The target is a bacterial 2,3-diphosphoglycerate-dependent phosphoglycerate mutase.

Target sequence: MELYLLRHGASTANEQRLVCGAEDFPLSQTGVAQASKVCRYLERIAFTRIYTSSLTRARSTIAPLVNPRCTVRVEQEIVELNTGAYSHWTLDKLWAMDARYQRPWLTPDLSYPQGECFREMVSRITGWFDRESRVWEQDETVLVVGHEGTLRSILLRLLGLDLSDYPDFPIGNCDLLNATIAPGHATTYRHIPLTSLADPS

Starting binder sequence: NLESTRNYVELKIIYLEMHADDPDDEDLDDTVEALYDLVNDYVDDLERAGASRRIREEGEELQRQVEEIRRRRQ

A model of the two together, with the target as the first chain:
């Protein structure tokens, strides 16, 4: 079976370098253009299932692609890390206050006040993935639309890797990962950067 | 069924609002008309299924949003 992982387009928080997390920042104009570009590539693929994070920026990224023949599910469990009280801070302010927040995979039990820790995010995302993937058939093509934390957590799970490998998988806005999953075979994947896709004519 | 239909309607409203300033796209007009028919059927289906008042009111709000989009494009 084929699995596609899509990071949402650039949000207004990304462009302002804000701590975004589970706060519902919309796509920027750049993000809308990114979504149009990646969806033009994806429209050639007959997805049997689409999952999207419940956050607006993820739903807006995939909205051009949905059709009546495809099951679409909106999933609360795959939203980004809940950054609680530090949401809307600038990244620079947060990192100056406590540099451990710059690389949260190195301190996965460090909580965001009124939020969660990195380990809790990874657990809820991989728990969701384990439950949902059990019902996927070998002839299916599945799309998961989410966030940097969402996609990296799923990829680590697919490859049997741990949190120390988290930084090895950078994913840009509207980048794709495509994984091929077959029983009795090693899972393979490829990174499809948005910049590698043809521009619209 | 009904949950999948609600999700589809919500995502199509998002799509249509993202393209609200494209007045000459006939594919969007076809999408609006198909969505109008679908949301009307969805609201009727909610009533037949005995959905709660809250769920029925949410469906009627989606219906109003689609009706407004449709009106702007006429």

All structures here are computed, as is every judgment that a change strengthens, weakens or preserves binding.

## Round 1: position 12

The predicted effect of p.Lys12Asn on binding is strongly detrimental. In the starting design, which is the first template, Lys12 on helix 1 hydrogen-bonds to the backbone of target Val66. The variant cannot be placed reliably on the target, perhaps because asparagine is too short to make that bond.

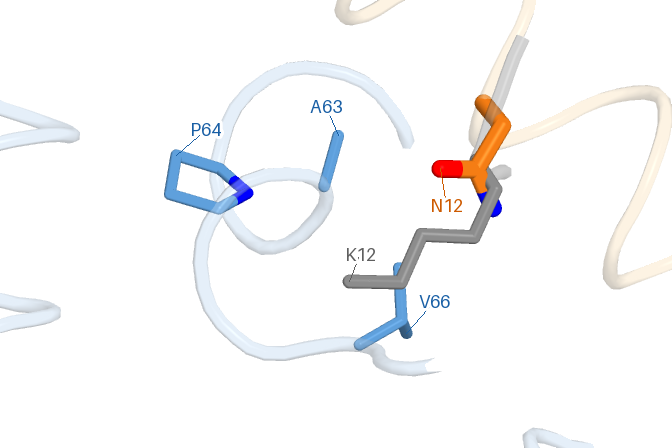
The p.Lys12Asn site, with the old side chain in gray, the new one in orange, and target Ala63, Pro64 and Val66 in blue. Each close-up shows one of several predicted models, with close polar atoms joined by dashes; some don't hold up in repeat predictions, and the text doesn't count them.

## Round 2: position 15

When p.Tyr15Phe is modeled, the complex is essentially unaffected. Both rings rest against target Ala63 and Pro64 from helix 1, suggesting that the hydroxyl adds little. The template keeps Tyr15.

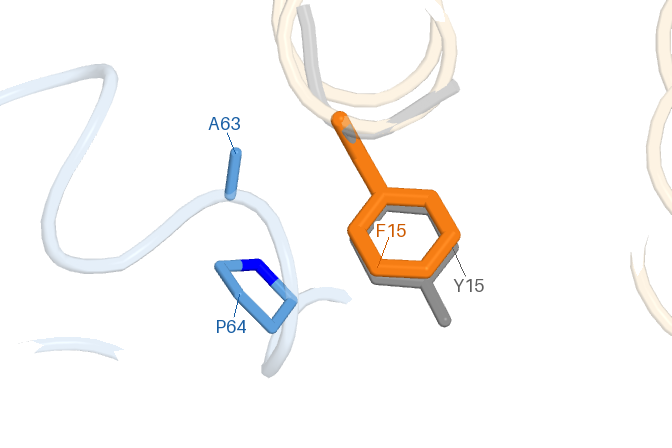
p.Tyr15Phe beside target Ala63 and Pro64.

## Round 3: positions 4, 12 and 18

Taken together, p.Ser4Val/p.Lys12Trp/p.Met18Asn appear to disfavor binding heavily in the model. In the template's first helix, Ser4 grazes target Thr71, Lys12 bonds to target Val66, and Met18 lies against target Val32 and Ser60. The variant has no dependable binding mode. Losing Lys12 could be enough, given round 1, but the three effects cannot be separated.

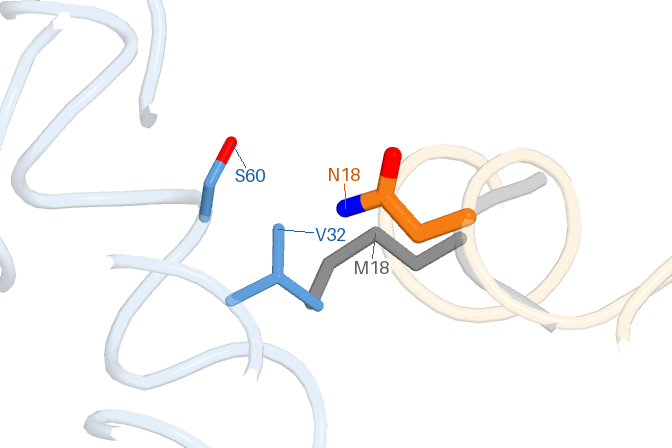
p.Met18Asn near target Val32 and Ser60, with the variant laid onto the template's pose.

## Round 4: position 8

The modeled interaction of the p.Tyr8His variant loses strength against the template. Tyr8, on helix 1, covers the target's loop residues Val66, Asn67 and Pro68, whereas with histidine the binder's placement becomes uncertain. The more polar ring may suit this largely nonpolar patch poorly.

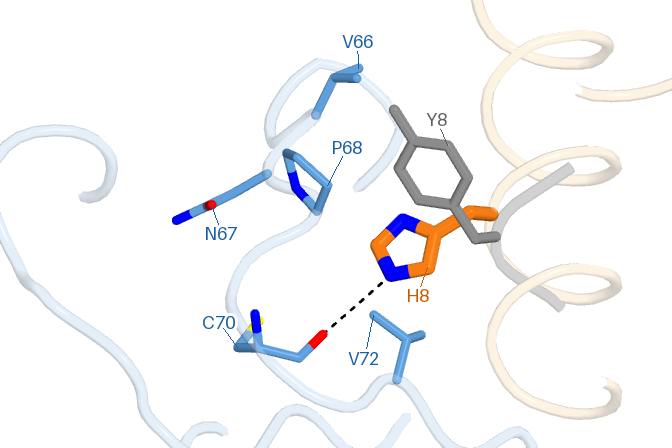
p.Tyr8His with target Val66, Asn67, Pro68, Cys70 and Val72.

## Round 5: position 38

The modeled complex suggests that p.Leu38Tyr tightens binding. Leu38, on helix 2, has no lasting contact with the target, while the longer tyrosine reaches target Pro68, and aromatic rings often sit well against proline. Binder Ser4 also gains a hydrogen bond to the backbone of target Val72, and binder Asn7 settles against that same residue, so part of the benefit may be indirect. This variant becomes the template.

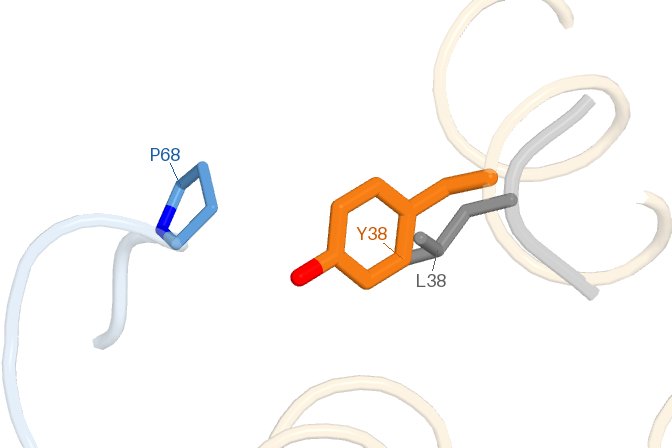
p.Leu38Tyr next to target Pro68.

## Round 6: position 1

The computed effect of p.Asn1Asp is favorable. Asn1, in the loop at the binder's N-terminus, makes no persistent target contact. Aspartate is similar in size but negatively charged, and it forms a salt bridge with target Arg73, the likely source of the gain. Asp1 is carried forward.

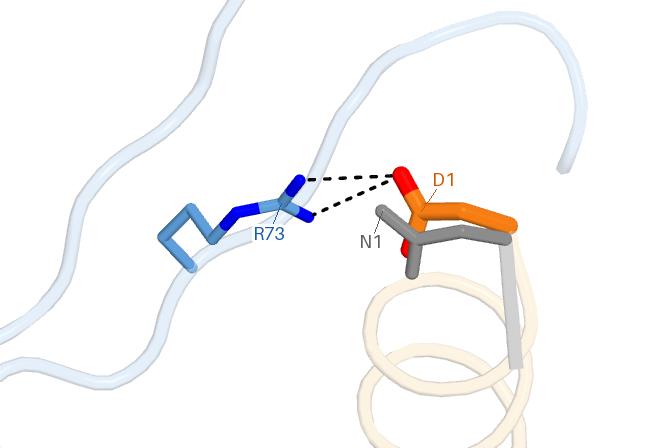
p.Asn1Asp next to target Arg73.

## Round 7: position 4

When p.Ser4Phe is modeled, the complex is destabilized. Phenylalanine lies against target Thr71, but serine's hydrogen bond to the target Val72 backbone is gone. Binder Leu11 picks up contact with Val72 while Asn7 stops nestling against it, and the Asp1 salt bridge to target Arg73 breaks. The bulky ring seems to unseat this end of the helix, and Ser4 stays.

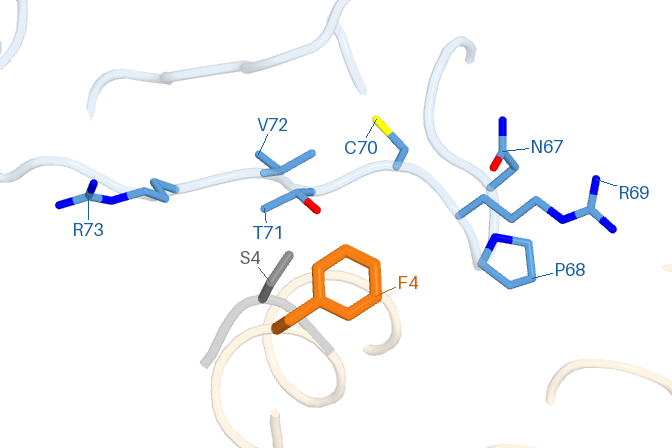
p.Ser4Phe along the target stretch from Asn67 to Arg73.

## Round 8: position 8

Taken on its own, p.Tyr8Val appears to favor predicted binding. Where tyrosine spreads over target Val66, Asn67 and Pro68, valine contacts Asn67 and Val72, and binder Ser4 now rests against target Thr71. A compact hydrophobic side chain may let the helix sit closer to the target's strand. Val8 enters the template.

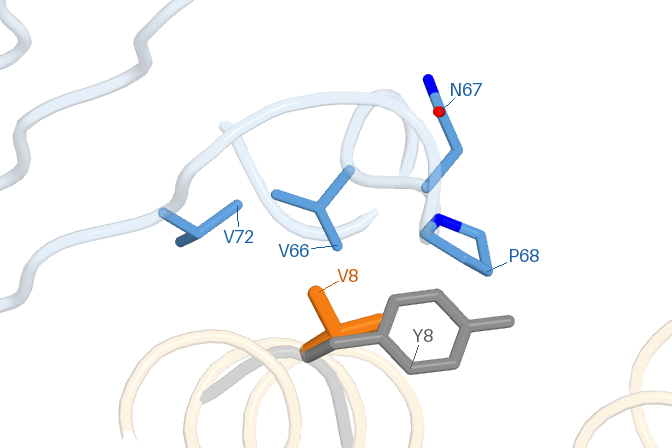
p.Tyr8Val among target Val66, Asn67, Pro68 and Val72.

## Round 9: position 19

The p.His19Phe variant keeps roughly the template's predicted strength. His19, on helix 1, has no stable target contact, whereas phenylalanine meets target Val32, Ala35, Ser60 and Pro64. Meanwhile, a salt bridge between binder Glu3 and target Arg73 is lost, which may offset the added surface. The substitution is not kept.

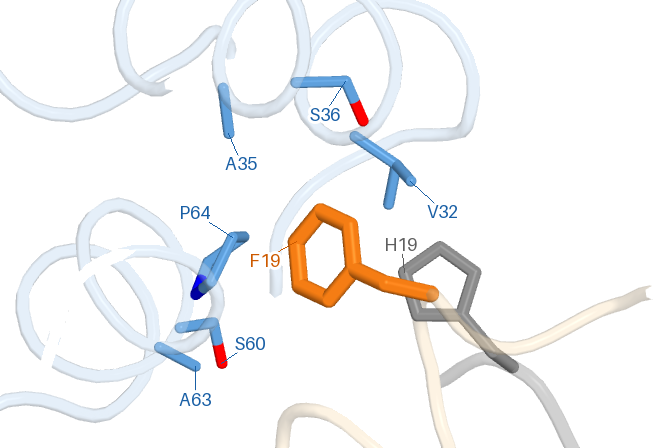
p.His19Phe with target Val32, Ala35, Ser36, Ser60, Ala63 and Pro64.

## Round 10: position 8

The modeled complex suggests that p.Val8His greatly loosens binding. Histidine gives up valine's contact with target Val72 and lies over Val66, Asn67 and Pro68, as tyrosine did. Since histidine has now fared worse than both, the cost of burying its polar ring is a likelier explanation than size alone.

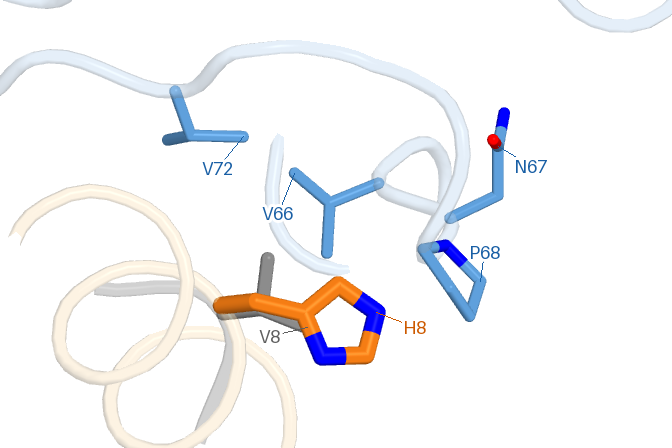
p.Val8His among target Val66, Asn67, Pro68 and Val72.

## Round 11: position 15

The effect of p.Tyr15Arg on computed binding is severely detrimental. Arginine still touches target Ala63 and Pro64. Nearby, binder Leu11 gains contact with Ala63, and Lys12 no longer lies against target Val66. These small shifts hardly explain so large a drop. With phenylalanine tolerated, the inference is that this nonpolar spot prefers a ring to a flexible, charged chain.

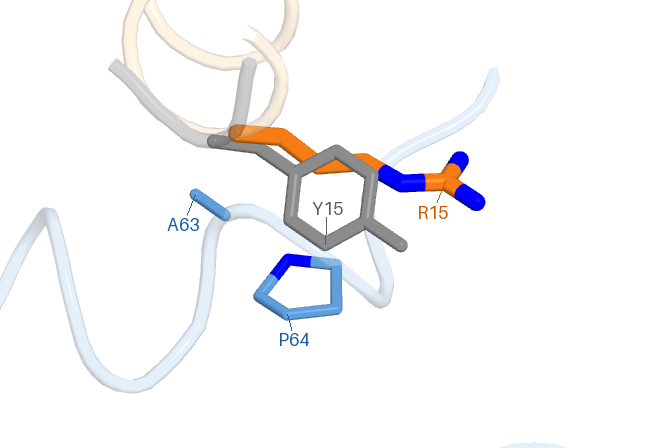
p.Tyr15Arg beside target Ala63 and Pro64.

## Round 12: position 4

When p.Ser4Gln is modeled, the complex is sharply destabilized. Glutamine retains serine's contact with target Thr71 and its bond to the Val72 backbone, and adds a bond to the Cys70 backbone and closer contact with Val72. However, binder Asp1 and Glu3 both lose their salt bridges to target Arg73. Accommodating the longer side chain probably displaces the acidic N-terminus.

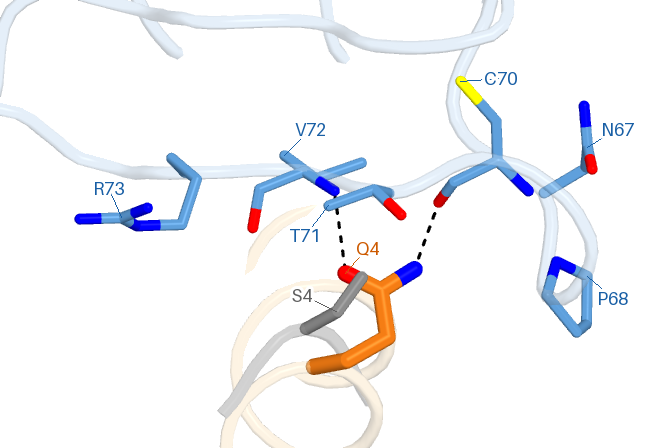
p.Ser4Gln with target Asn67, Pro68, Cys70, Thr71, Val72 and Arg73.

## Round 13: positions 11, 12 and 15

In combination, p.Leu11Asp/p.Lys12Leu/p.Tyr15Met appear to disfavor modeled binding strongly. In the middle of the template's first helix, Leu11 contacts target Arg59 and Val66, Lys12 lies against Val66 and bonds to its backbone, and Tyr15 covers target Ala63 and Pro64. No credible arrangement emerges for the variant. It puts a charge at a hydrophobic position and removes both a hydrogen-bond donor and a ring, any of which could contribute.

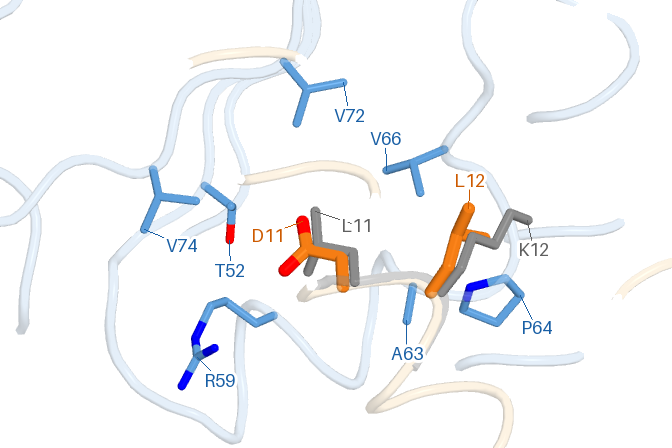
p.Leu11Asp/p.Lys12Leu near target Arg59, Ala63, Pro64, Val66 and Val72, with the variant laid onto the template's pose.

## Round 14: position 14

The computed interaction of the p.Ile14Met variant stays about as strong as the template's. From helix 1, methionine preserves isoleucine's contacts with target Arg59 and Ser60, but not Ala63. Binder Lys12 gains a hydrogen bond to the target Pro64 backbone, while Glu3 loses its salt bridge to target Arg73. Either hydrophobic residue seems adequate, and the template is unchanged.

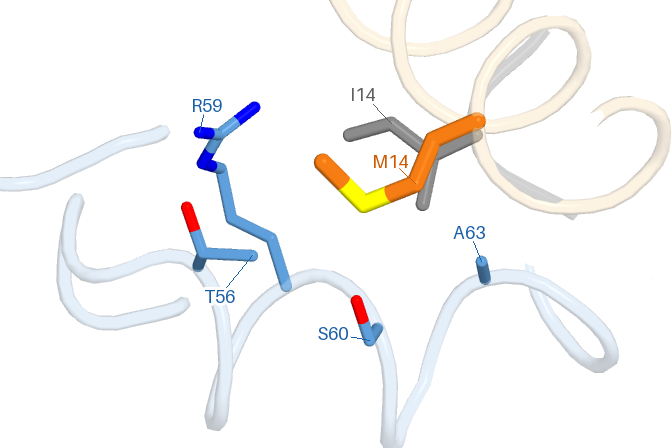
p.Ile14Met with target Thr56, Arg59, Ser60 and Ala63.

## Round 15: positions 4, 18 and 38

The model suggests that p.Ser4Ile/p.Met18Leu/p.Tyr38Met loosens binding drastically. The template uses Ser4 against target Thr71 and the Val72 backbone, Met18 against target Val32 and Ser60, and Tyr38 against target Pro68. How the variant would sit is unclear. Earlier rounds make the loss of Ser4 a suspect, though this one does not isolate it.

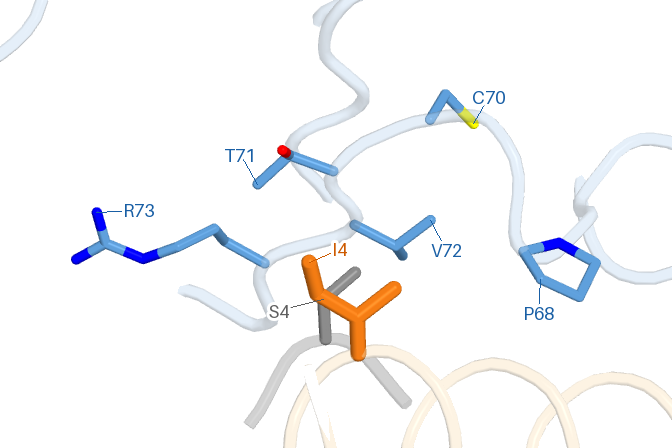
p.Ser4Ile with target Pro68, Cys70, Thr71, Val72 and Arg73.

## Round 16: positions 14, 27 and 38

The joint effect of p.Ile14Met/p.Asp27Glu/p.Tyr38Leu is predicted to be favorable. Met14 again contacts target Arg59 and Ser60 without Ala63. On helix 2, Asp27 has no regular partner, but the longer glutamate forms a salt bridge with target Arg40, despite coming close to the like charge of target Glu43. Leucine, restored at position 38, now touches target Pro68 as tyrosine did. Binder Val8 also gains target Val66 and Pro68, and Leu11 gains Ala63.

Met14 alone was neutral, so the new salt bridge is a plausible contributor, but no single substitution can be credited. All three enter the template.

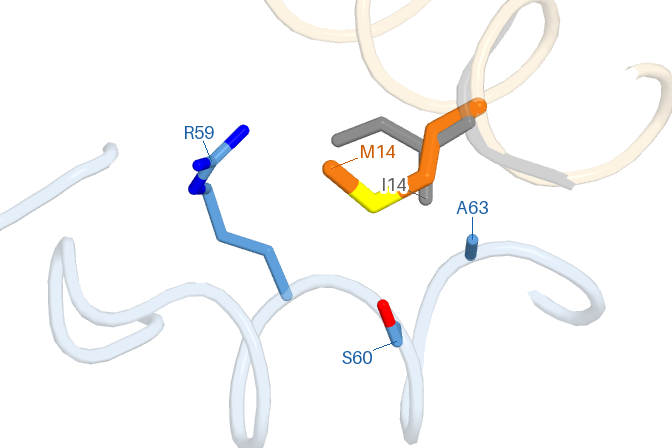
p.Ile14Met with target Arg59, Ser60 and Ala63.

## Round 17: position 4

When p.Ser4Ile is modeled alone, the complex is greatly destabilized. Ser4 now hydrogen-bonds to the backbones of target Cys70 and Val72, whereas isoleucine only brushes Cys70, Thr71 and Val72. Binder Asp1 and Glu3 lose hold of target Arg73, and Asn7 no longer rests against Val72. As with phenylalanine and glutamine, a larger residue appears to disturb the whole N-terminal end, so Ser4 is retained.

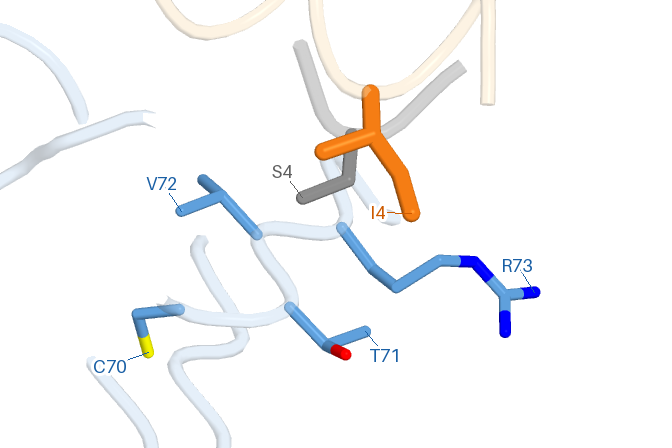
p.Ser4Ile with target Cys70, Thr71, Val72 and Arg73.

## What the predictions favor

The best design is the round 16 variant, which differs from the start by p.Asn1Asp/p.Tyr8Val/p.Ile14Met/p.Asp27Glu. It is predicted to bind far better than the starting design, and its interface is modeled with confidence.

Final binder sequence: DLESTRNVVELKIMYLEMHADDPDDEELDDTVEALYDLVNDYVDDLERAGASRRIREEGEELQRQVEEIRRRRQ

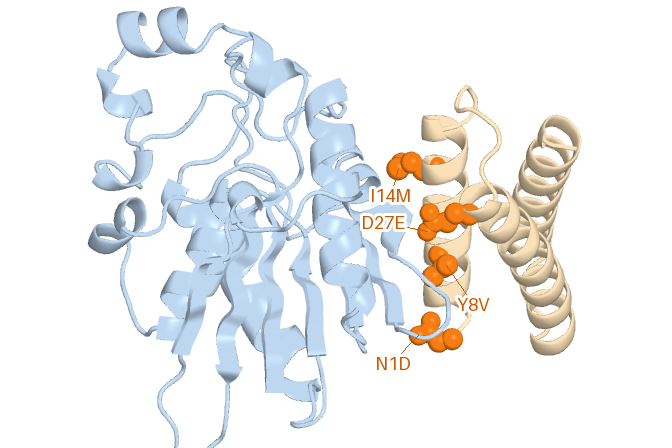
The final complex, with the target in pale blue, the binder in pale orange, and side chains that differ from the start as orange spheres.

Helix 1 carries most of the interface. The predictions favor serine at binder position 4, small enough to bond to the target's Cys70 and Val72 backbone while leaving Asp1 paired with target Arg73 and Glu3 alongside. Lysine is favored at position 12, where it bonds to the backbones of target Ala63, Pro64 and Val66. Asn7 also bonds to the Val72 backbone but was never varied.

Nonpolar side chains suit the rest of this face: compact valine at position 8, isoleucine or methionine at 14, and tyrosine or phenylalanine at 15. Leu11 and Met18 fit the pattern, although they were changed only in combinations. On helix 2, the best model has leucine at 38 against target Pro68, where tyrosine also serves, and glutamate at 27 facing target Arg40, whose separate contribution is untested.

The predictions argue against larger residues at position 4, histidine at 8, asparagine at 12 and arginine at 15. Added contacts, such as those of Gln4 or Phe19, bring no predicted gain when salt bridges to target Arg73 are lost along the way.